The starting design was an 84-residue minibinder directed at an rRNA small subunit methyltransferase F RNA-binding PUA-like domain-containing protein from unclassified Candidatus Bipolaricaulota. All structures and binding effects described here were computed, and none was measured in a laboratory.

Target sequence: MRSSGAWGEVALGYLRERFGIEELPGKVIERARGLWLAAADFLPEGVKIHSVGVRVFYLHDRGLKPASFGLSLLGKAIAKNKVEVKLEELEKLLLGQTVKKPGAPEGYVALVYRGDVIGCGKVKGDELSAEISKARRRELLAALPWEKRAQRGAHHSSRTPSPVKWRKGL

Starting binder sequence: QKLTVDLIFEGGFTPKSFKKARKKLEKKRKKALKETDDPKERKRIEKFYNGAFKVVDIFDKLSKKLKEAVGDADILIYKEAPDD

Computed backbone of the complex, before any changes:
Amino acid sequence: MRSSGAWGEVALGYLRERFGIEELPGKVIERARGLWLAAADFLPEGVKIHSVGVRVFYLHDRGLKPASFGLSLLGKAIAKNKVEVKLEELEKLLLGQTVKKPGAPEGYVALVYRGDVIGCGKVKGDELSAEISKARRRELLAALPWEKRAQRGAHHSSRTPSPVKWRKGL
Amino acid sequence: QKLTVDLIFEGGFTPKSFKKARKKLEKKRKKALKETDDPKERKRIEKFYNGAFKVVDIFDKLSKKLKEAVGDADILIYKEAPDD
Repeated sequence: MRSSGAWGEVALGYLRERFGIEELPGKVIERARGLWLAAADFLPEGVKIHSVGVRVFYLHDRGLKPASFGLSLLGKAIAKNKVEVKLEELEKLLLGQTVKKPGAPEGYVALVYRGDVIGCGKVKGDELSAEISKARRRELLAALPWEKRAQRGAHHSSRTPSPVKWRKGL
Repeated sequence: QKLTVDLIFEGGFTPKSFKKARKKLEKKRKKALKETDDPKERKRIEKFYNGAFKVVDIFDKLSKKLKEAVGDADILIYKEAPDD
């Protein structure tokens, strides 16, 4: 197991280079083929454990793969390799289909819908696909009918997933 | 040697993820016990894994609150000995 400092620098290097992010909101832990951001602010009382974390990267043989939750958490701090999608495109992506996005940057990207980062995508050639879990895709699909109704002037429902709240100064 | 275990909850704190976590934990417990005949070491292993099962139970009891905080994020709970 690499020390948390070394993997913290690898993760930050990737985020800086790929997504224009200069800092992480906490300590990075390498375990079980993943990089995990320590999440002490939801540790239950009376639990004796070494650490709790949320996944921000998968470790694959070919390198780091951003976890969709990690990109959503970083949100507006992401400055590079964002791909905006329209409602129709988002519906196709959430159903597991690809969409055409000529000129999009090759590789892992942040999927953006109406200004919100909703997860990780992947561009291969001019084709975009979602790298979002099946469970999350179902949740997002269920939210889309409210988005269509809200376009007629009435807004009272959240269409975005609730992010994990992080303690400042981790 | 220091005993460790990774408790992984893919897709968050769901009944399915707790069931999978308990299954994997039991497999790891059995494997660790099979690798030694030393009664002292076997007792240490049993104490450690009993503690790990207790951790799973505590998180399961609190899962509704925890799910509201983390949604469907993959969660790691890293536990290492000693377990008091």

The binder's second strand and the preceding loop lay along target residues K48 to R55, held by backbone hydrogen bonds. Its second helix covered a hydrophobic patch formed by target F42, P44, V47 and I49. Binder D6, D72 and D74 made salt bridges with target R31, R136 and R55, respectively. This design was the first lead, and each variant was built from and compared with the current lead.

## I58T and E80Y

Predicted affinity decreased sharply with I58T and E80Y. Binder I58 had rested on target V47, and binder E80 against target H50. Threonine offers less hydrophobic surface and tyrosine removes a charge, but the variant could not be placed reliably, leaving the cause open.

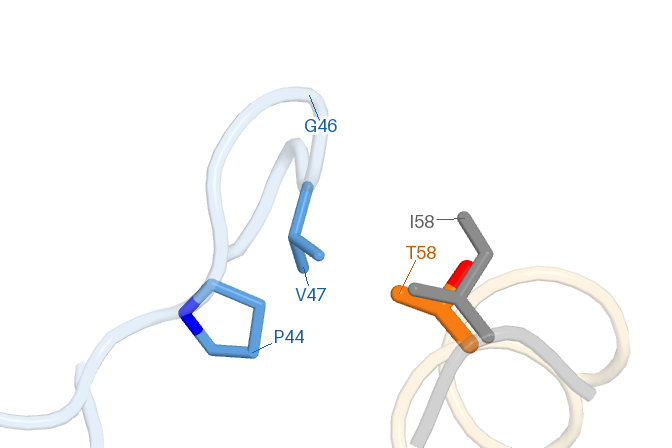
I58T is overlaid on the lead's pose near target P44, G46 and V47, with the old side chain gray, the new one orange and target residues blue. Each close-up shows one of several predicted models, with close polar atoms joined by dashes; the text follows the consensus of the predictions, so the two can differ.

## V55A and K79E

The swaps V55A and K79E were predicted to be damaging. Alanine probably could not span target V47 and I49 as binder V55 had, while glutamate reversed the charge of a residue hydrogen-bonded to the backbone of target K48. The new contacts were uncertain.

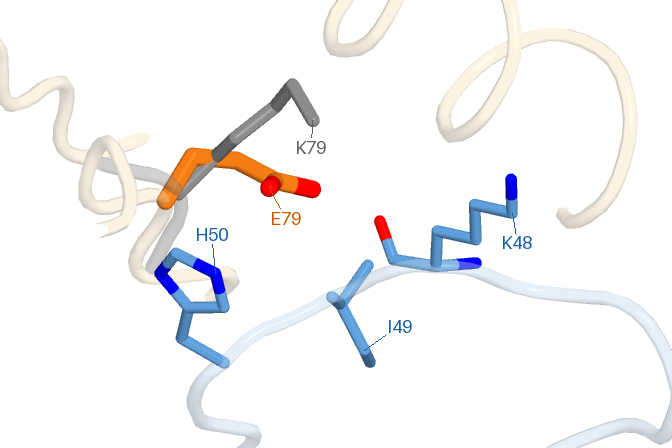
K79E is shown with target K48, I49 and H50.

## D72E and E80R

Combining D72E with E80R greatly decreased predicted affinity. One swap lengthened the acid paired with target R136, and the other put a positive charge where the binder met target H50. Either could have disturbed the fit, though no dependable pose emerged.

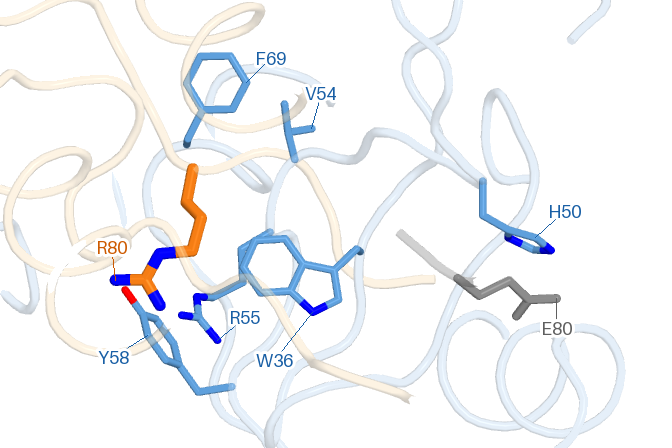
E80R is overlaid on the lead's pose, with target W36, H50 and R55 among the residues drawn.

## L62F and L76E

The variant carrying L62F and L76E lost predicted affinity. Binder L62 had touched target P44, and binder L76 had lain against target R31 and W36. Extra bulk at the proline or a charge beside the tryptophan may have been unfavorable, but the binding geometry was unresolved.

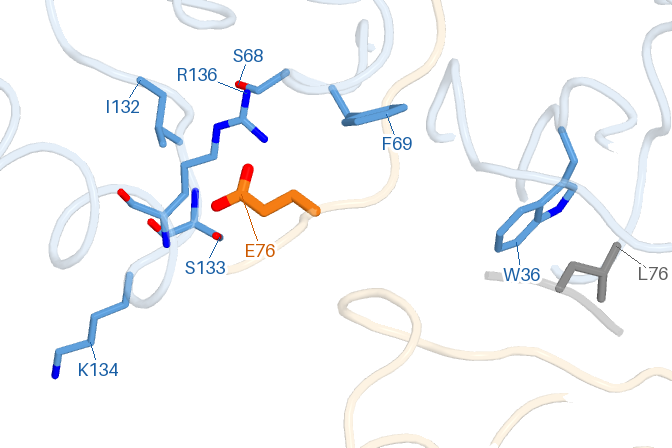
L76E is overlaid on the lead's pose, with target residues including W36, F69 and R136.

## D72E and L76I

Together, D72E and L76I were predicted to be highly damaging. Both preserved the chemistry facing the target, an acid at R136 and a hydrocarbon at R31 and W36. This suggested that length or branching mattered, although there was no trustworthy pose to confirm it.

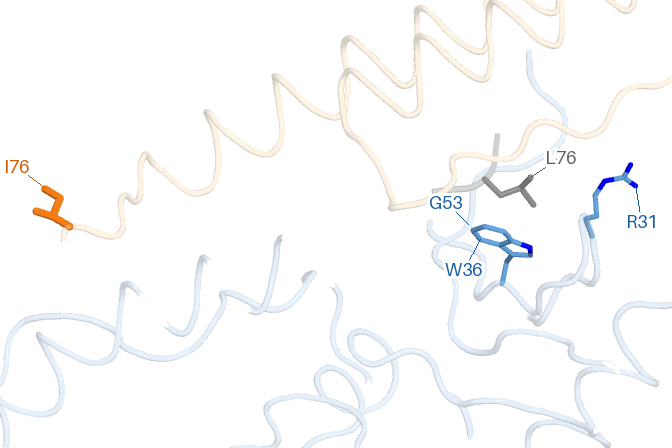
L76I is overlaid on the lead's pose beside target R31, W36 and G53.

## F59L and D84W

Predicted affinity increased greatly with F59L and D84W, and this variant became the current lead. Binder F59 had contacted target P44 and V47, whereas L59 only grazed target L43. Neither residue at binder position 84 engaged the target steadily.

Nearby, binder I77 gained contact with target V52 and binder Y78 with target S51, while binder A73 lost target V54. The smaller helix residue may have let the strand settle more closely, but neither swap was tested alone.

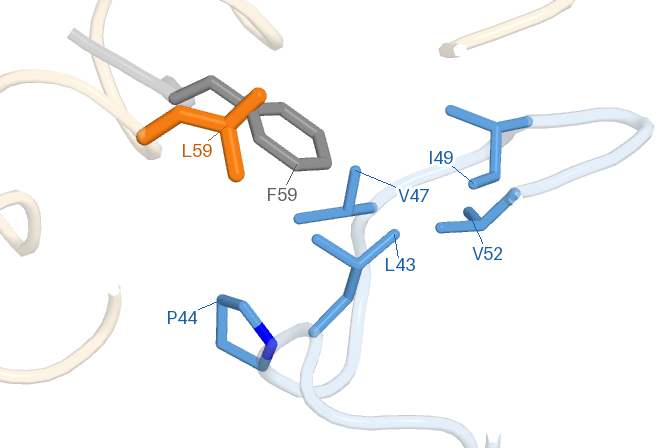
F59L is shown with target L43, P44, V47, I49 and V52.

## L66V and D74L

A large decrease in predicted affinity followed L66V and D74L. Binder L66 had covered target F42. Binder D74 had lain against target W36, hydrogen-bonded to Y58 and engaged R55 through both backbone and charge. Leucine cannot supply those polar side-chain interactions, a plausible cost, though the variant's placement was uncertain.

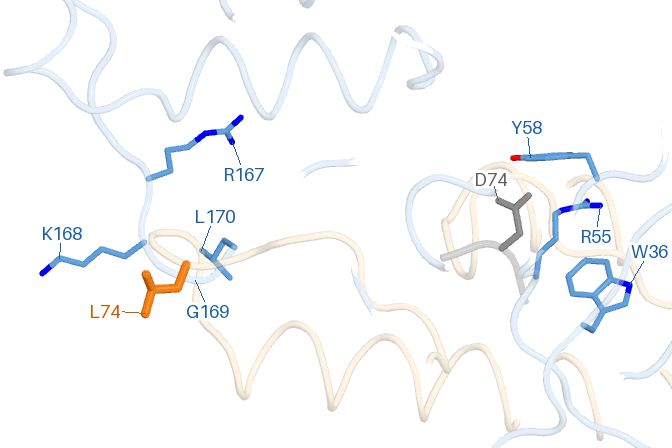
D74L is overlaid on the lead's pose, with target residues including W36, R55 and Y58.

## L59Y and K79D

L59Y with K79D was predicted to be strongly damaging. Tyrosine restored aromatic bulk where leucine had brushed target L43, and aspartate put a short acid at the position bonded to the backbone of target K48. Without a reliable pose, neither could be singled out.

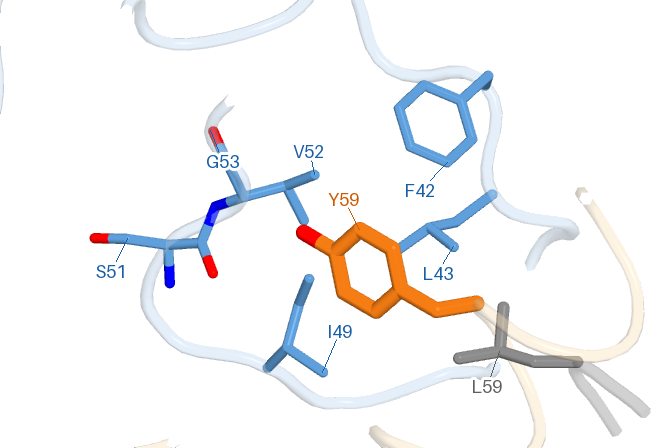
L59Y is overlaid on the lead's pose near target F42, L43, I49 and V52.

## D72Y and L76K

Predicted affinity fell steeply with D72Y and L76K. The binder gave up the acid paired with target R136 and gained a positive charge at the position facing target R31 and W36. Both changes seemed ill suited to an arginine-rich surface, although the new contacts could not be established.

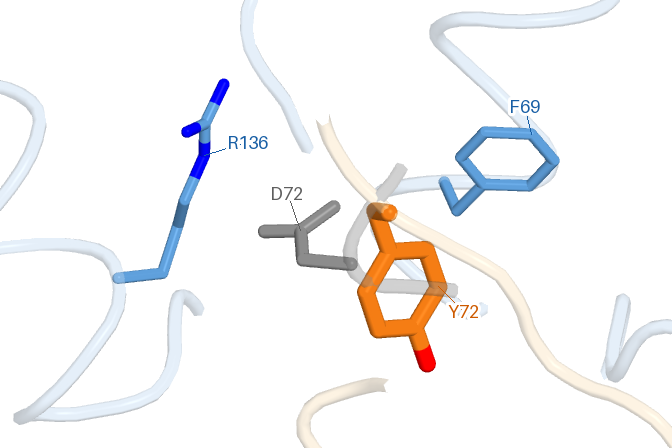
D72Y is overlaid on the lead's pose with target F69 and R136.

## F13Y and L76H

The pair F13Y and L76H also decreased predicted affinity substantially. Binder F13 had leaned on target F42, and binder L76 on target R31 and W36. Added polarity may have weakened these contacts, but the modelled arrangement was too uncertain to tell.

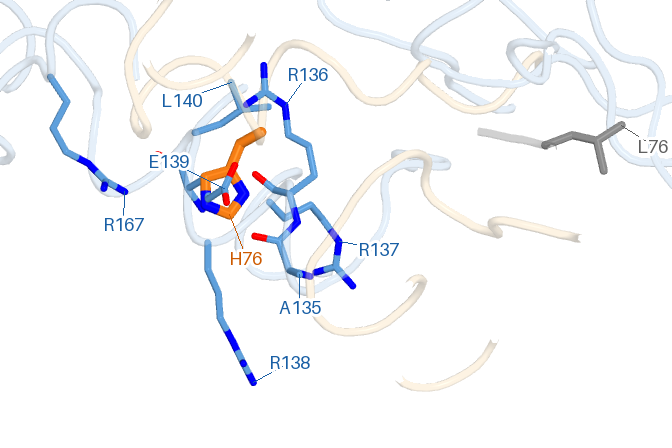
L76H is overlaid on the lead's pose, with target A135 to L140 and R167 drawn.

## L62I and Y78I

L62I and Y78I were predicted to be advantageous, and both were carried into the current lead. Binder I62 still met target P44. Binder I78 kept the contacts with target R31, H50 and S51, including backbone hydrogen bonds to H50 and S51.

Elsewhere, binder D72 gained a hydrogen bond to target S133 and no longer sat near the like charge of target E139, while binder I8 lost target A32. Reduced repulsion and isoleucine's preference for strands, at position 78, may have helped, but the swaps were not separated.

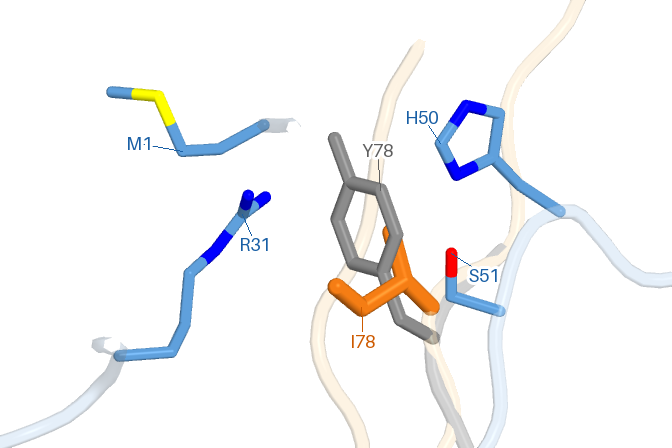
Y78I is shown with target M1, R31, H50 and S51.

## D72A and L76I

With D72A and L76I, predicted affinity dropped sharply. Binder A72 lost the hydrogen bond to target S133 and found no steady partner. Binder I76 only skimmed target S51 to G53, without leucine's contacts to R31 and W36 or its backbone bond to G53.

The binder also shifted, loosening its D6 from target R31 and its I78 from target S51. Branching close to the backbone may have fitted position 76 poorly, but both variants containing L76I also changed D72.

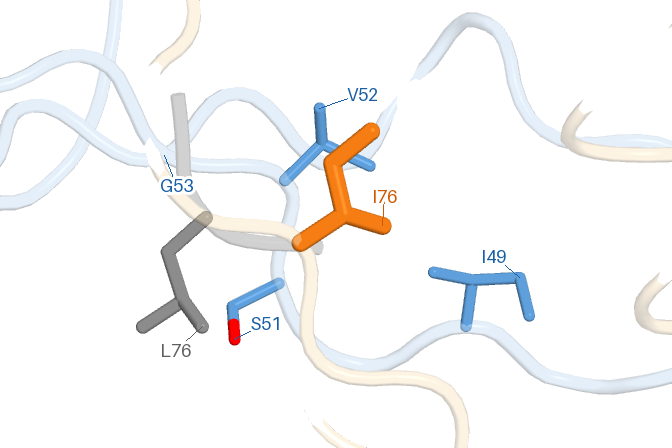
L76I is shown with target I49, S51, V52 and G53, with the previous binder overlaid on the new pose.

## A73T and L76F

The swaps A73T and L76F were predicted to be severely damaging. Binder T73 kept target F69 and added V54, while binder F76 retained target R31, W36 and the backbone bond to G53. The contacts therefore did not explain the loss.

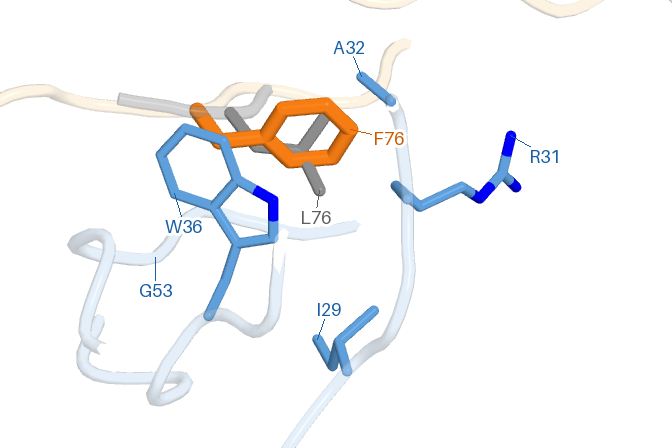
L76F is shown with target I29, R31, A32, W36 and G53.

## L66A and D74L

Pairing L66A with D74L brought a large loss of predicted affinity. Alanine shortened the side chain reaching target F42, and leucine again removed the carboxylate serving target R55 and Y58. No reliable pose was found, and since both D74L variants also trimmed L66, either position could have been responsible.

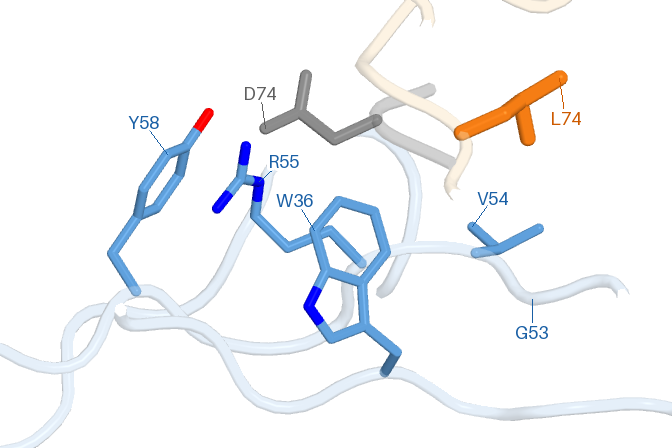
D74L is shown with target W36, G53, V54, R55 and Y58.

## V70W and E80H

Predicted affinity was much lower with V70W and E80H. Tryptophan may have been too large for valine's place against target F42. Histidine replaced a glutamate that had touched target H50 and hydrogen-bonded to the backbone of target M1. Where the new side chains sat remained unclear.

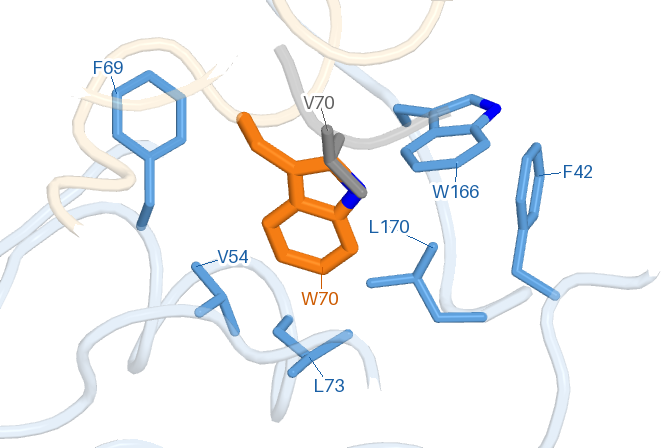
V70W is shown with target residues including F42, V54 and F69.

## D6Y and D74W

Introducing D6Y and D74W was predicted to be very damaging. Bulky, neutral rings replaced the acids that had formed salt bridges with target R31 and R55. Lost charge pairing was a likely contributor, although the variant had no well-defined placement.

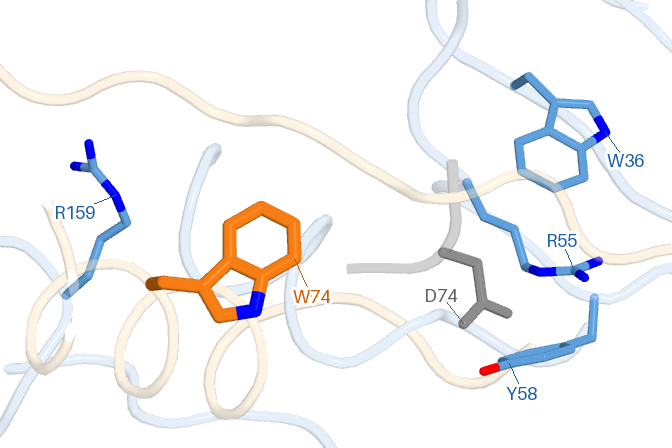
D74W is overlaid on the lead's pose with target W36, R55, Y58 and R159.

## I58P and I75T

I58P and I75T decreased predicted affinity by a wide margin. Binder I58 had only lightly touched target P44 and V47, but proline could have disrupted its helix. Threonine added polarity where binder I75 had met target F42 and V54. Neither explanation could be checked against a dependable pose.

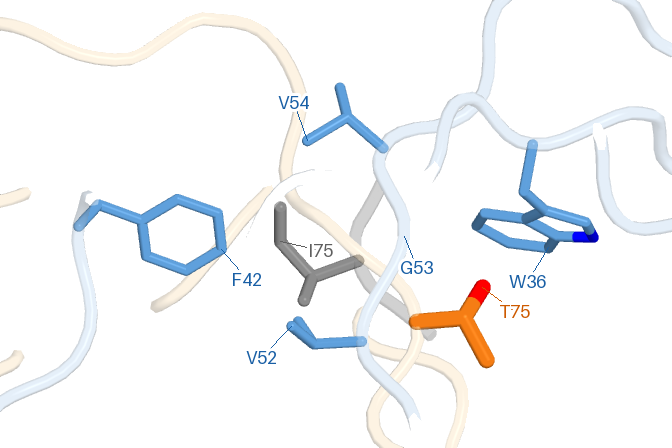
I75T is overlaid on the lead's pose near target W36, F42 and V54.

## The resulting design and the target's preferences

The best design carried F59L, L62I, Y78I and D84W. Its predicted affinity was far above that of the starting design, and its interface was modelled with confidence.

Final binder sequence: QKLTVDLIFEGGFTPKSFKKARKKLEKKRKKALKETDDPKERKRIEKFYNGAFKVVDILDKISKKLKEAVGDADILIIKEAPDW

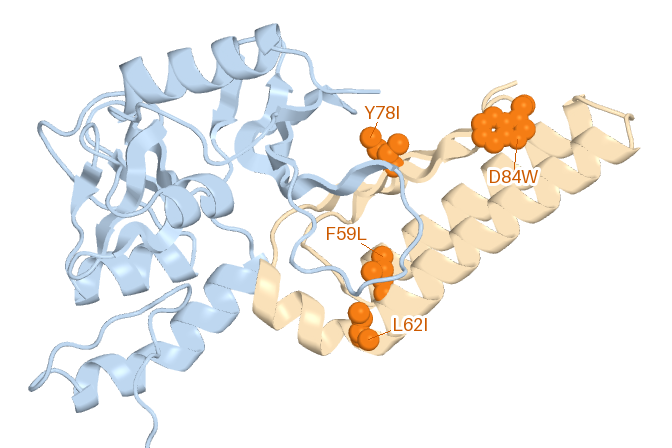
The final complex is shown with the target pale blue, the binder pale orange and the side chains that differ from the start as orange spheres.

The predictions favored a binder whose residues 74 to 79 paired with the target's backbone, with isoleucines at 75, 77 and 78 and leucine at 76 against target R31 and W36. Around this strand, they favored hydrophobic cover: binder F13, L66 and V70 on target F42, binder I62 on target P44, and binder V55 on target V47 and I49, with leucine rather than an aromatic residue at 59. Acids completed the interface, with binder D6 facing target R31, D74 facing R55 and Y58, D72 reaching S133, and E80 meeting M1 and H50.

Because swaps came in pairs, the preferences at single positions remained inferences. With that limit, the predictions argued against replacing those acids, making binder position 79 acidic, shrinking L66 or V55, enlarging V70, or placing proline in the second helix. Every variant that replaced binder L76 lost predicted affinity, even when the substitute was isoleucine.